Researcher: The binder covers a mostly helical patch on a bacterial plasmid maintenance system killer protein.

The target's sequence is: MHILYQTNWLKKACMNAAIARRLWGAPCAAKLAQRLDELEAAYVLADIRNLPGPKCHELAGSMSGMLSVHLSGGLRLVFEPADAIPPRKPDGGLDWTKVTAIRLLKVVDYH

The starting 75-residue minibinder is: SEEELRRLLERLGKIFQKFYEAGKSQDFAGVMEEQAKKAGMSKADLYDELFSYLVDNGVSGPALYAFTNVAQNSQ

Predicted starting complex, target first:
């Protein structure tokens, strides 16, 4: 998929393993690199849904409309569809088969 | 100028460390807003410049992580 970044500092941190290790620790930095490879190789968001490691799911509450993938410990990578109007199924749910671009937003401790 | 920006970033880095050591990192957002306005820069651009400065000057991982939380909540 096409991967966009919300901020330039987040892009620098995701693309530089030394910065990622310093920010989030070595295990999390290694998982982040793996998740970015998986997300980039996916044709659509639906390709990620069944992978056991990412545990990709939609978020609720204040993060409604966002998704996350697991990194390490309690840390998750939060992102959203990059379309201005996210593609919807007839029932109103997000159509993961039509999401071809995402925007990375932040790394959070989601406990 | 580039030298003026570098001096600003050095001052902001020292101020951030004081806020971090005091456990008041989120209050640093007000300093960034004021200094961005004074410098004629967007907040996003000043956060990006200061992030790079902190990385280049060996700021501790926990302090840098605290800085990113301030940036995320301020943009």
């Amino acid at each position: 998929m096409h991967i966009l970044y919300q901020t330039n500092w987040l892009k620098k941190a995701c693309m530089n393993a030394a910065i990622a290790r310093r920010l989030w620790g070595a295990p999390c930095a290694a998982k982040l690199a793996q998740r970015l490879d998986e997300l980039e190789a996916a044709y659509v968001l639906a390709d990620i849904r069944n992978l056991p490691g990412p545990k990709c799911h939609e978020l609720a509450g204040s993060m409604s409309g966002m998704l996350s993938v697991h990194l390490s410990g309690g840390l998750r990578l939060v992102f959203e569809p990059a379309d201005a109007i996210p593609p919807r199924k007839p029932d109103g749910g997000l159509d993961w088969t039509k999401v071809t671009a995402i925007r990375l937003l932040k790394v959070v401790d989601y406990h | 100028s580039e030298e003026e920006l570098r001096r600003l970033l050095e001052r902001l880095g020292k101020i951030f460390q004081k806020f971090y050591e005091a456990g008041k990192s989120q209050d640093f957002a007000g300093v960034m807003e004021e200094q961005a306005k004074k410098a004629g820069m967007s907040k996003a651009d000043l956060y990006d410049e200061l992030f790079s400065y902190l990385v280049d000057n060996g700021v501790s991982g926990p302090a840098l992580y605290a800085f990113t939380n301030v940036a995320q909540n301020s943009q």

How do they meet?

Modeller: The target offers nonpolar Trp9, Ile19, Leu23 and Trp24, alongside positively charged Lys12, Arg22 and Lys106. The binder meets them with helices 3 and 4 and the loop between. All structures and binding effects here come from computation, not measurement.

Researcher: Call the best binder so far the reference. Do the binder changes F51W and T68I hold the target more firmly than it does?

Modeller: No, less firmly, by prediction. Binder Phe51, in helix 3, rests against target Trp9, and Thr68, in helix 4, against target Trp9 and Leu23. The mutant cannot be placed reliably, so its contacts are unknown and neither change can be singled out.

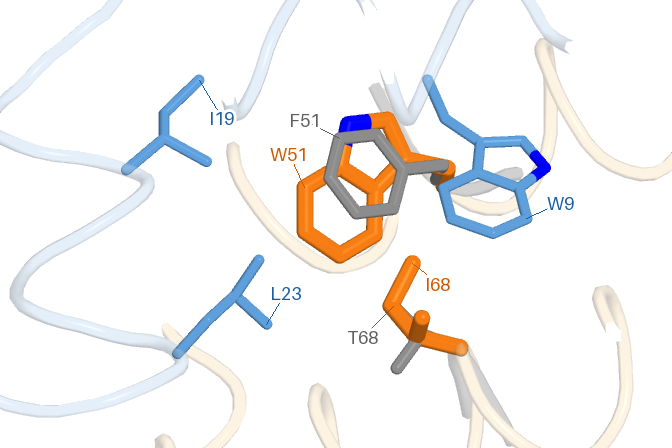
F51W and T68I near target Trp9, Ile19 and Leu23, with old side chains gray, new ones orange and target residues blue. Here and below, any dashes link polar atoms that lie close in one sampled model; the text goes by what most predictions agree on, which may be fewer bonds.

Researcher: Does Q72W leave affinity intact?

Modeller: Yes, predicted affinity is about the same, so the reference stays. Binder Gln72, in helix 4, touches target Trp9 and Lys106. Tryptophan keeps Lys106 and trades Trp9 for target Leu105, apparently an even exchange.

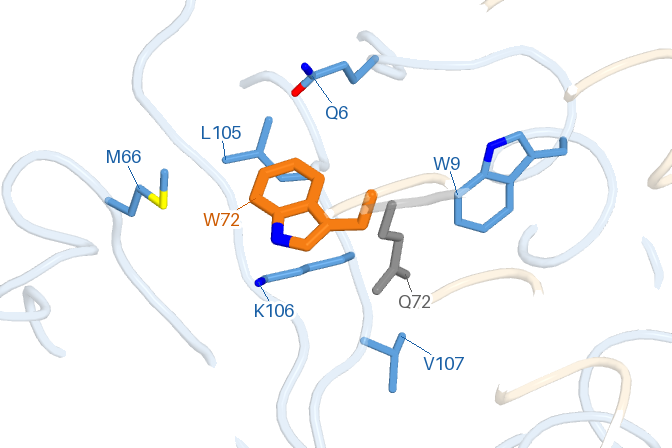
Q72W with target Trp9, Leu105 and Lys106.

Researcher: What is the expected affinity change for V59E with T68K?

Modeller: A decrease. The backbone of Val59, in the binder's loop, hydrogen-bonds to target Arg22, but the mutant has no dependable placement. Burying lysine's charge beside target Trp9 and Leu23 may be costly, though glutamate could contribute.

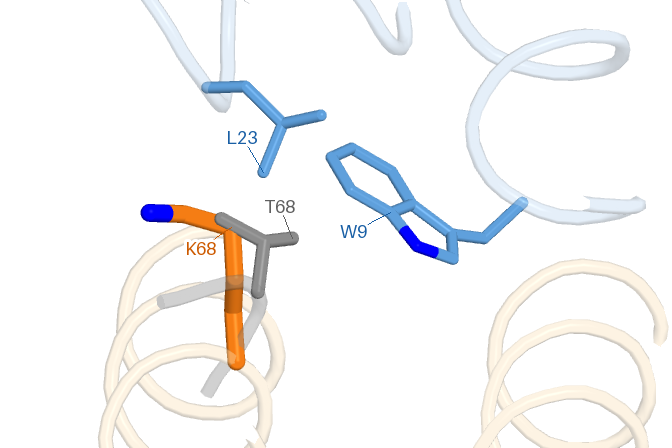
T68K with target Trp9 and Leu23.

Researcher: Does Q72K give a firmer hold than the reference?

Modeller: No, the predicted hold is weaker. The glutamine lies against target Trp9 and Lys106, while the mutant's position is uncertain. Repulsion between the new lysine and target Lys106 is a plausible cause.

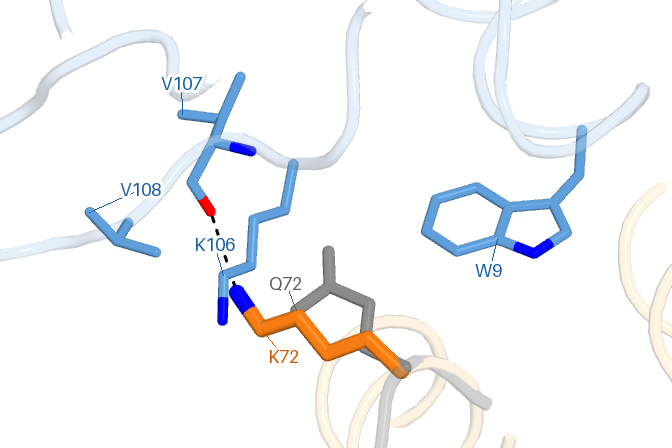
Q72K with target Trp9, Lys106 and Val107.

Researcher: Is affinity unchanged by D48S?

Modeller: No, predicted affinity actually increases, and this mutant becomes the reference. At binder position 48, in helix 3, aspartate and serine both hydrogen-bond to the backbone of target Trp9, so the contacts don't explain the gain.

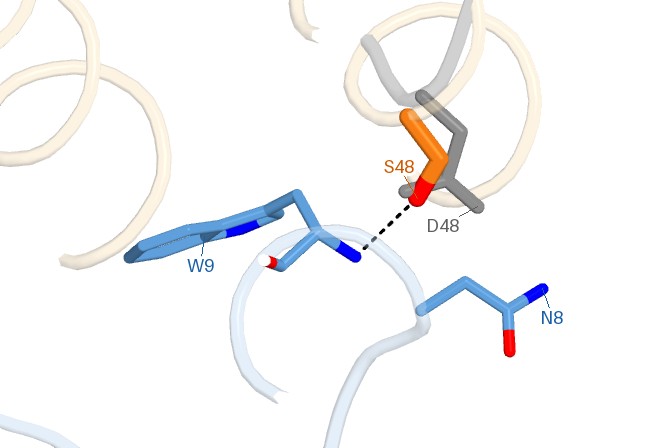
D48S with target Asn8 and Trp9.

Researcher: What should happen to affinity with V59T and T68F?

Modeller: A predicted increase, and both changes carry forward. Binder Thr59 keeps the backbone bond to target Arg22. Binder Phe68 retains threonine's partners, target Trp9 and Leu23, and also reaches Leu10, Ala13 and Trp24. The ring probably fills this nonpolar patch better, although the changes aren't separated. Target Trp9 also gains contact with binder Tyr47 and Gln75, while losing binder Gln72 and the bond from Ser48.

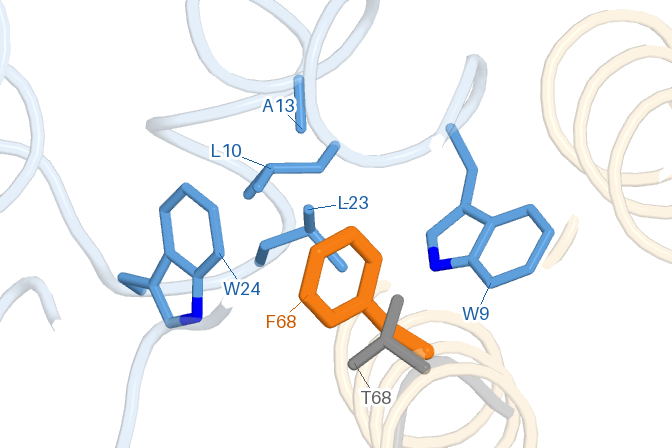
T68F with target Trp9, Leu10, Ala13, Leu23 and Trp24.

Researcher: Would T59Y with L64F grip the target more firmly?

Modeller: No, far less firmly, as modelled. Binder Thr59 bonds to target Arg22, and Leu64, in helix 4, nestles against target Arg22 and Leu23. Two rings might crowd that corner, but no trustworthy arrangement emerges to confirm it.

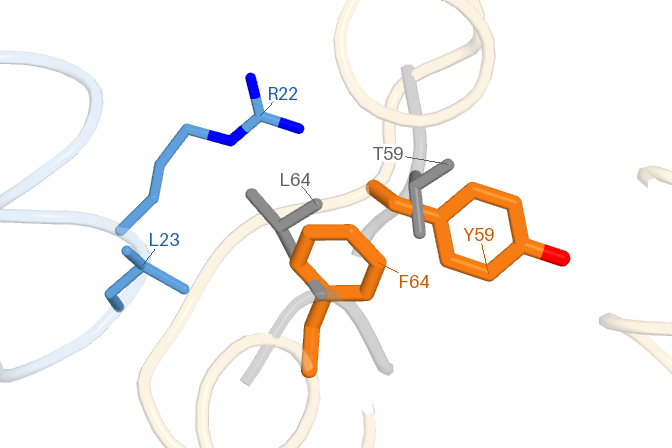
T59Y and L64F laid onto the earlier design's pose, beside target Arg22 and Leu23.

Researcher: Does V55M preserve affinity?

Modeller: No, predicted affinity drops sharply. At binder position 55, in helix 3, both residues touch target Ile19 and make a backbone hydrogen bond to target Arg22. Binder Tyr65, however, loses target Leu23. The longer methionine may nudge the helices, though that visible difference is small for such a loss.

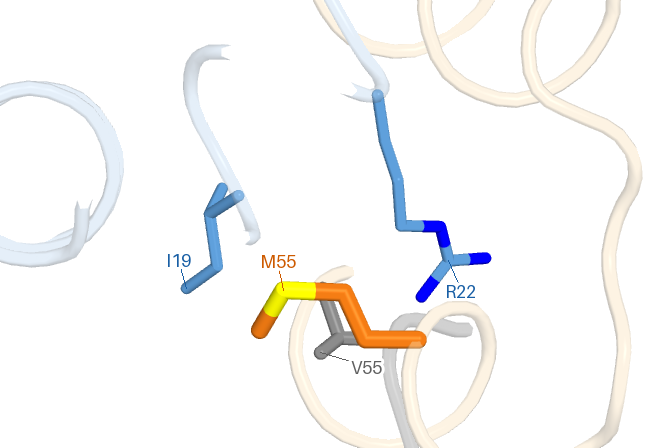
V55M with target Ile19 and Arg22.

Researcher: What affinity change is expected from Q72D?

Modeller: An increase, making this the reference. Beforehand, binder Gln72 touches target Lys106 and hydrogen-bonds to the backbone of target Val107. Aspartate instead hydrogen-bonds to target Trp9. Its negative charge may also suit nearby Lys106, which would fit lysine faring worse here and neutral tryptophan making little difference.

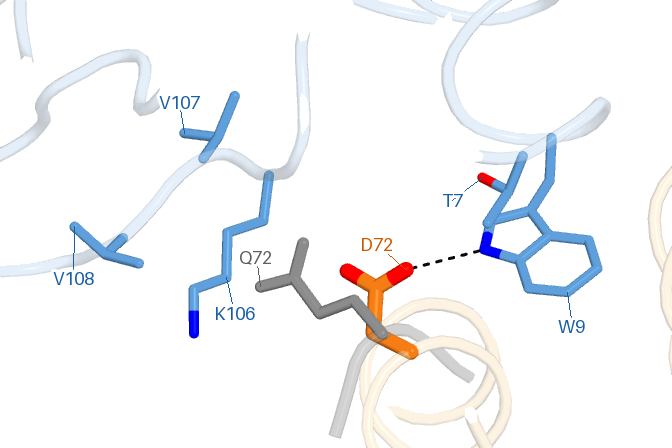
Q72D with target Trp9, Lys106 and Val107.

Researcher: Is the target held more firmly with S48D and F68V?

Modeller: No, much less firmly in the prediction. Binder Ser48 only grazes the target, whereas aspartate meets target Asn8 and bonds to Trp9's backbone. Binder Asp72 also settles against that tryptophan. But binder Val68 gives up target Leu10, Ala13 and Trp24, and binder Tyr47, Phe51 and Leu64 lose target Trp9, Ile19 and Arg22, respectively. Removing the ring seems the likelier cause.

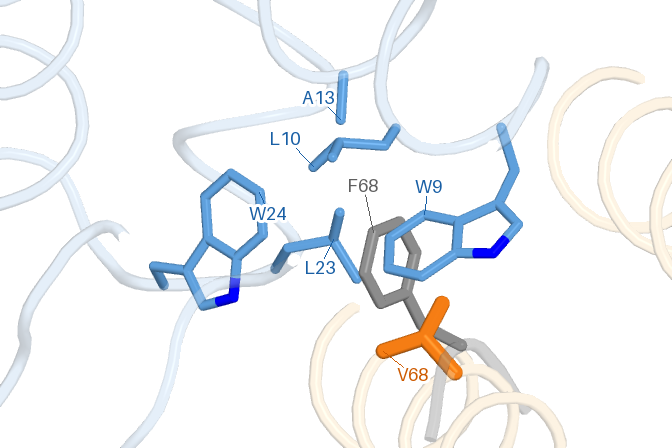
F68V with target Trp9, Leu10, Ala13, Leu23 and Trp24.

Researcher: Do G61Q and L64V leave affinity intact?

Modeller: No, computed affinity falls steeply. In binder helix 4, Gly61 just brushes target Arg22, while Leu64 contacts target Arg22 and Leu23. The mutant's placement is unresolved. Glutamine may need too much room, or valine may not reach far enough.

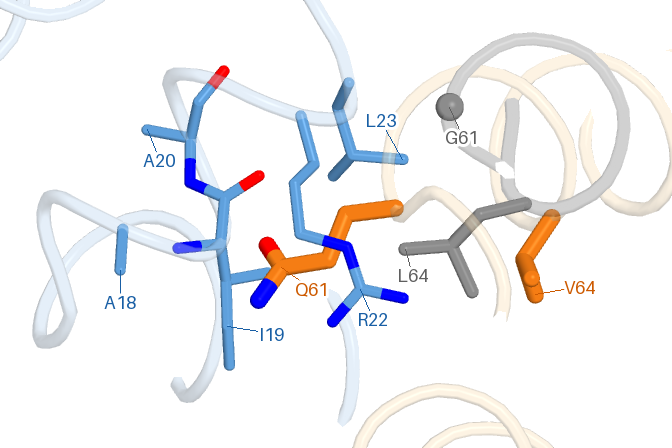
G61Q and L64V laid onto the earlier design's pose, near target Ile19, Arg22 and Leu23.

Researcher: How is affinity expected to respond to A44M with D72N?

Modeller: With a large decrease. Binder Ala44, in helix 3, hardly reaches target Trp9, whereas methionine lies against it. Binder Asn72 keeps aspartate's hydrogen bond to that same residue. These contacts don't account for the loss, which could reflect the missing charge or the added bulk.

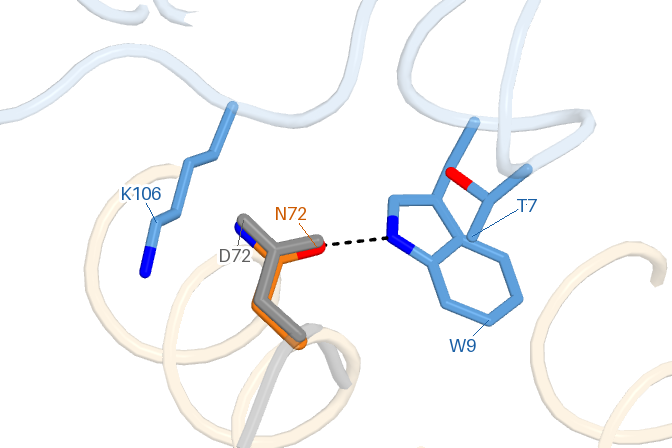
D72N with target Thr7, Trp9 and Lys106.

Researcher: Does F51E bind more firmly than the reference?

Modeller: No, predicted binding is far weaker. Binder Phe51 spans target Trp9, Lys12 and Ile19, and with glutamate no reliable complex emerges. Even with a lysine nearby, a charged group probably cannot replace the ring's nonpolar surface.

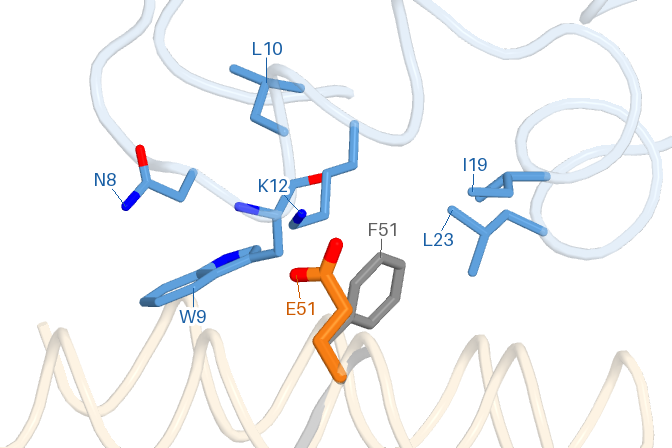
F51E laid onto the earlier design's pose, near target Trp9, Lys12 and Ile19.

Researcher: Is affinity maintained with T59V and F68T?

Modeller: No, modelled affinity drops greatly. These changes restore the starting residues and leave the binding position uncertain. Valine and threonine have both supported the backbone bond to target Arg22, so I suspect the loss of binder Phe68's broad contact.

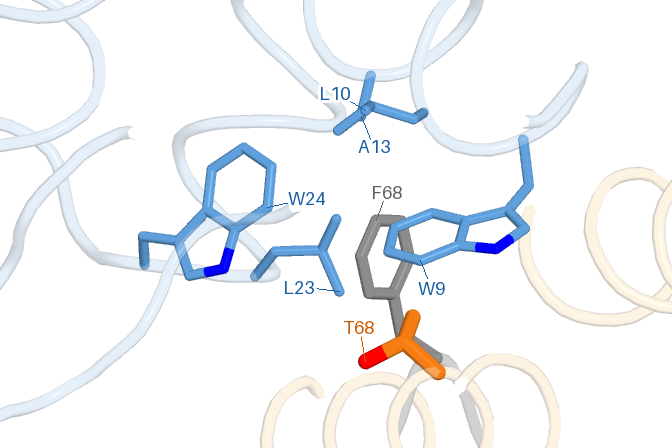
F68T with target Trp9, Leu10, Ala13, Leu23 and Trp24.

Researcher: What is the expected effect on affinity of F68M with A71M?

Modeller: A large decrease. Binder Ala71, in helix 4, touches target Trp9, as does the ring at 68. The mutant's contacts can't be assigned with confidence. Flexible methionine may substitute poorly for a flat ring, or overfill alanine's space.

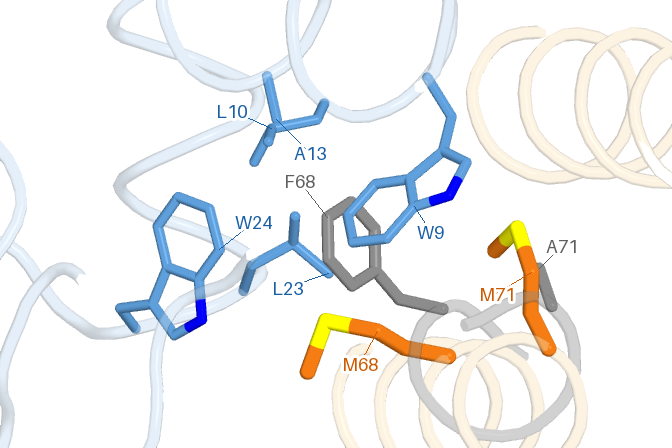
F68M and A71M with target Trp9, Leu23 and Trp24.

Researcher: Does S48D alone leave the target bound more firmly?

Modeller: No, about as firmly, by prediction, so the reference keeps serine. Binder Ser48 skims target Asn8, Trp9 and Lys12. Aspartate sits against the first two and forms a salt bridge with Lys12, for no net gain. Serine's earlier advantage apparently depends on context, and this result points to F68V as the cause of the loss when paired with S48D.

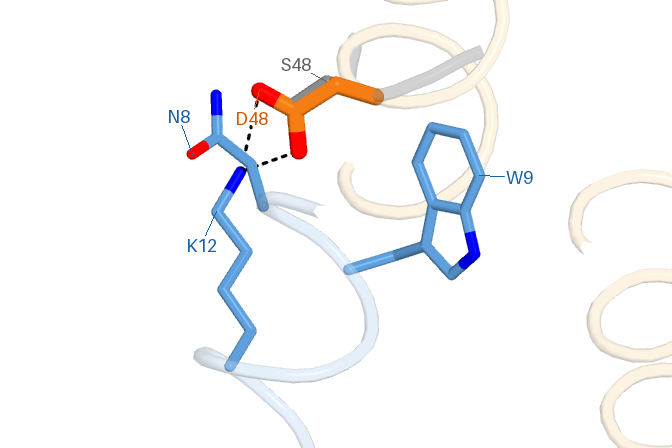
S48D with target Asn8, Trp9 and Lys12.

Researcher: Which design comes out best overall?

Modeller: The one carrying D48S, V59T, T68F and Q72D. It is predicted to bind far better than the start, with a confidently modelled interface.

Its sequence is: SEEELRRLLERLGKIFQKFYEAGKSQDFAGVMEEQAKKAGMSKADLYSELFSYLVDNGTSGPALYAFFNVADNSQ

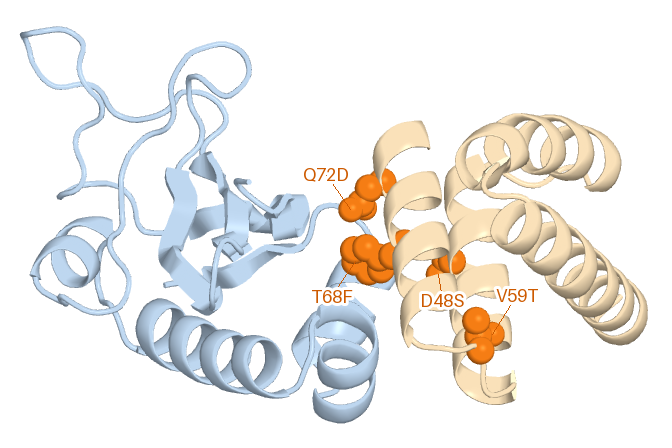
The final complex, with the target pale blue, the binder pale orange and side chains that differ from the start as orange spheres.

Researcher: So what does this target want from a binder?

Modeller: The predictions favor nonpolar cover centred on target Trp9. Binder Phe51 links it to target Ile19, and binder Phe68 to target Leu10, Ala13, Leu23 and Trp24. Binder Tyr47, Ala71 and Gln75 also surround it, while Asp72 supplies a hydrogen bond and perhaps a useful negative charge.

Toward target Ile19, Arg22 and Leu23, they favor keeping the binder's compact Val55, along with Leu64, Tyr65 and the backbone bond from position 59. Binder Ser52 hydrogen-bonds to target Lys12, and position 48 accepts serine or aspartate in the final design.

They argue against glutamate at binder position 51, methionine at 55, lysine at 72 and giving up the ring at 68. Replacing binder Leu64 or enlarging Ala71 also looks risky, though that evidence comes only from paired changes.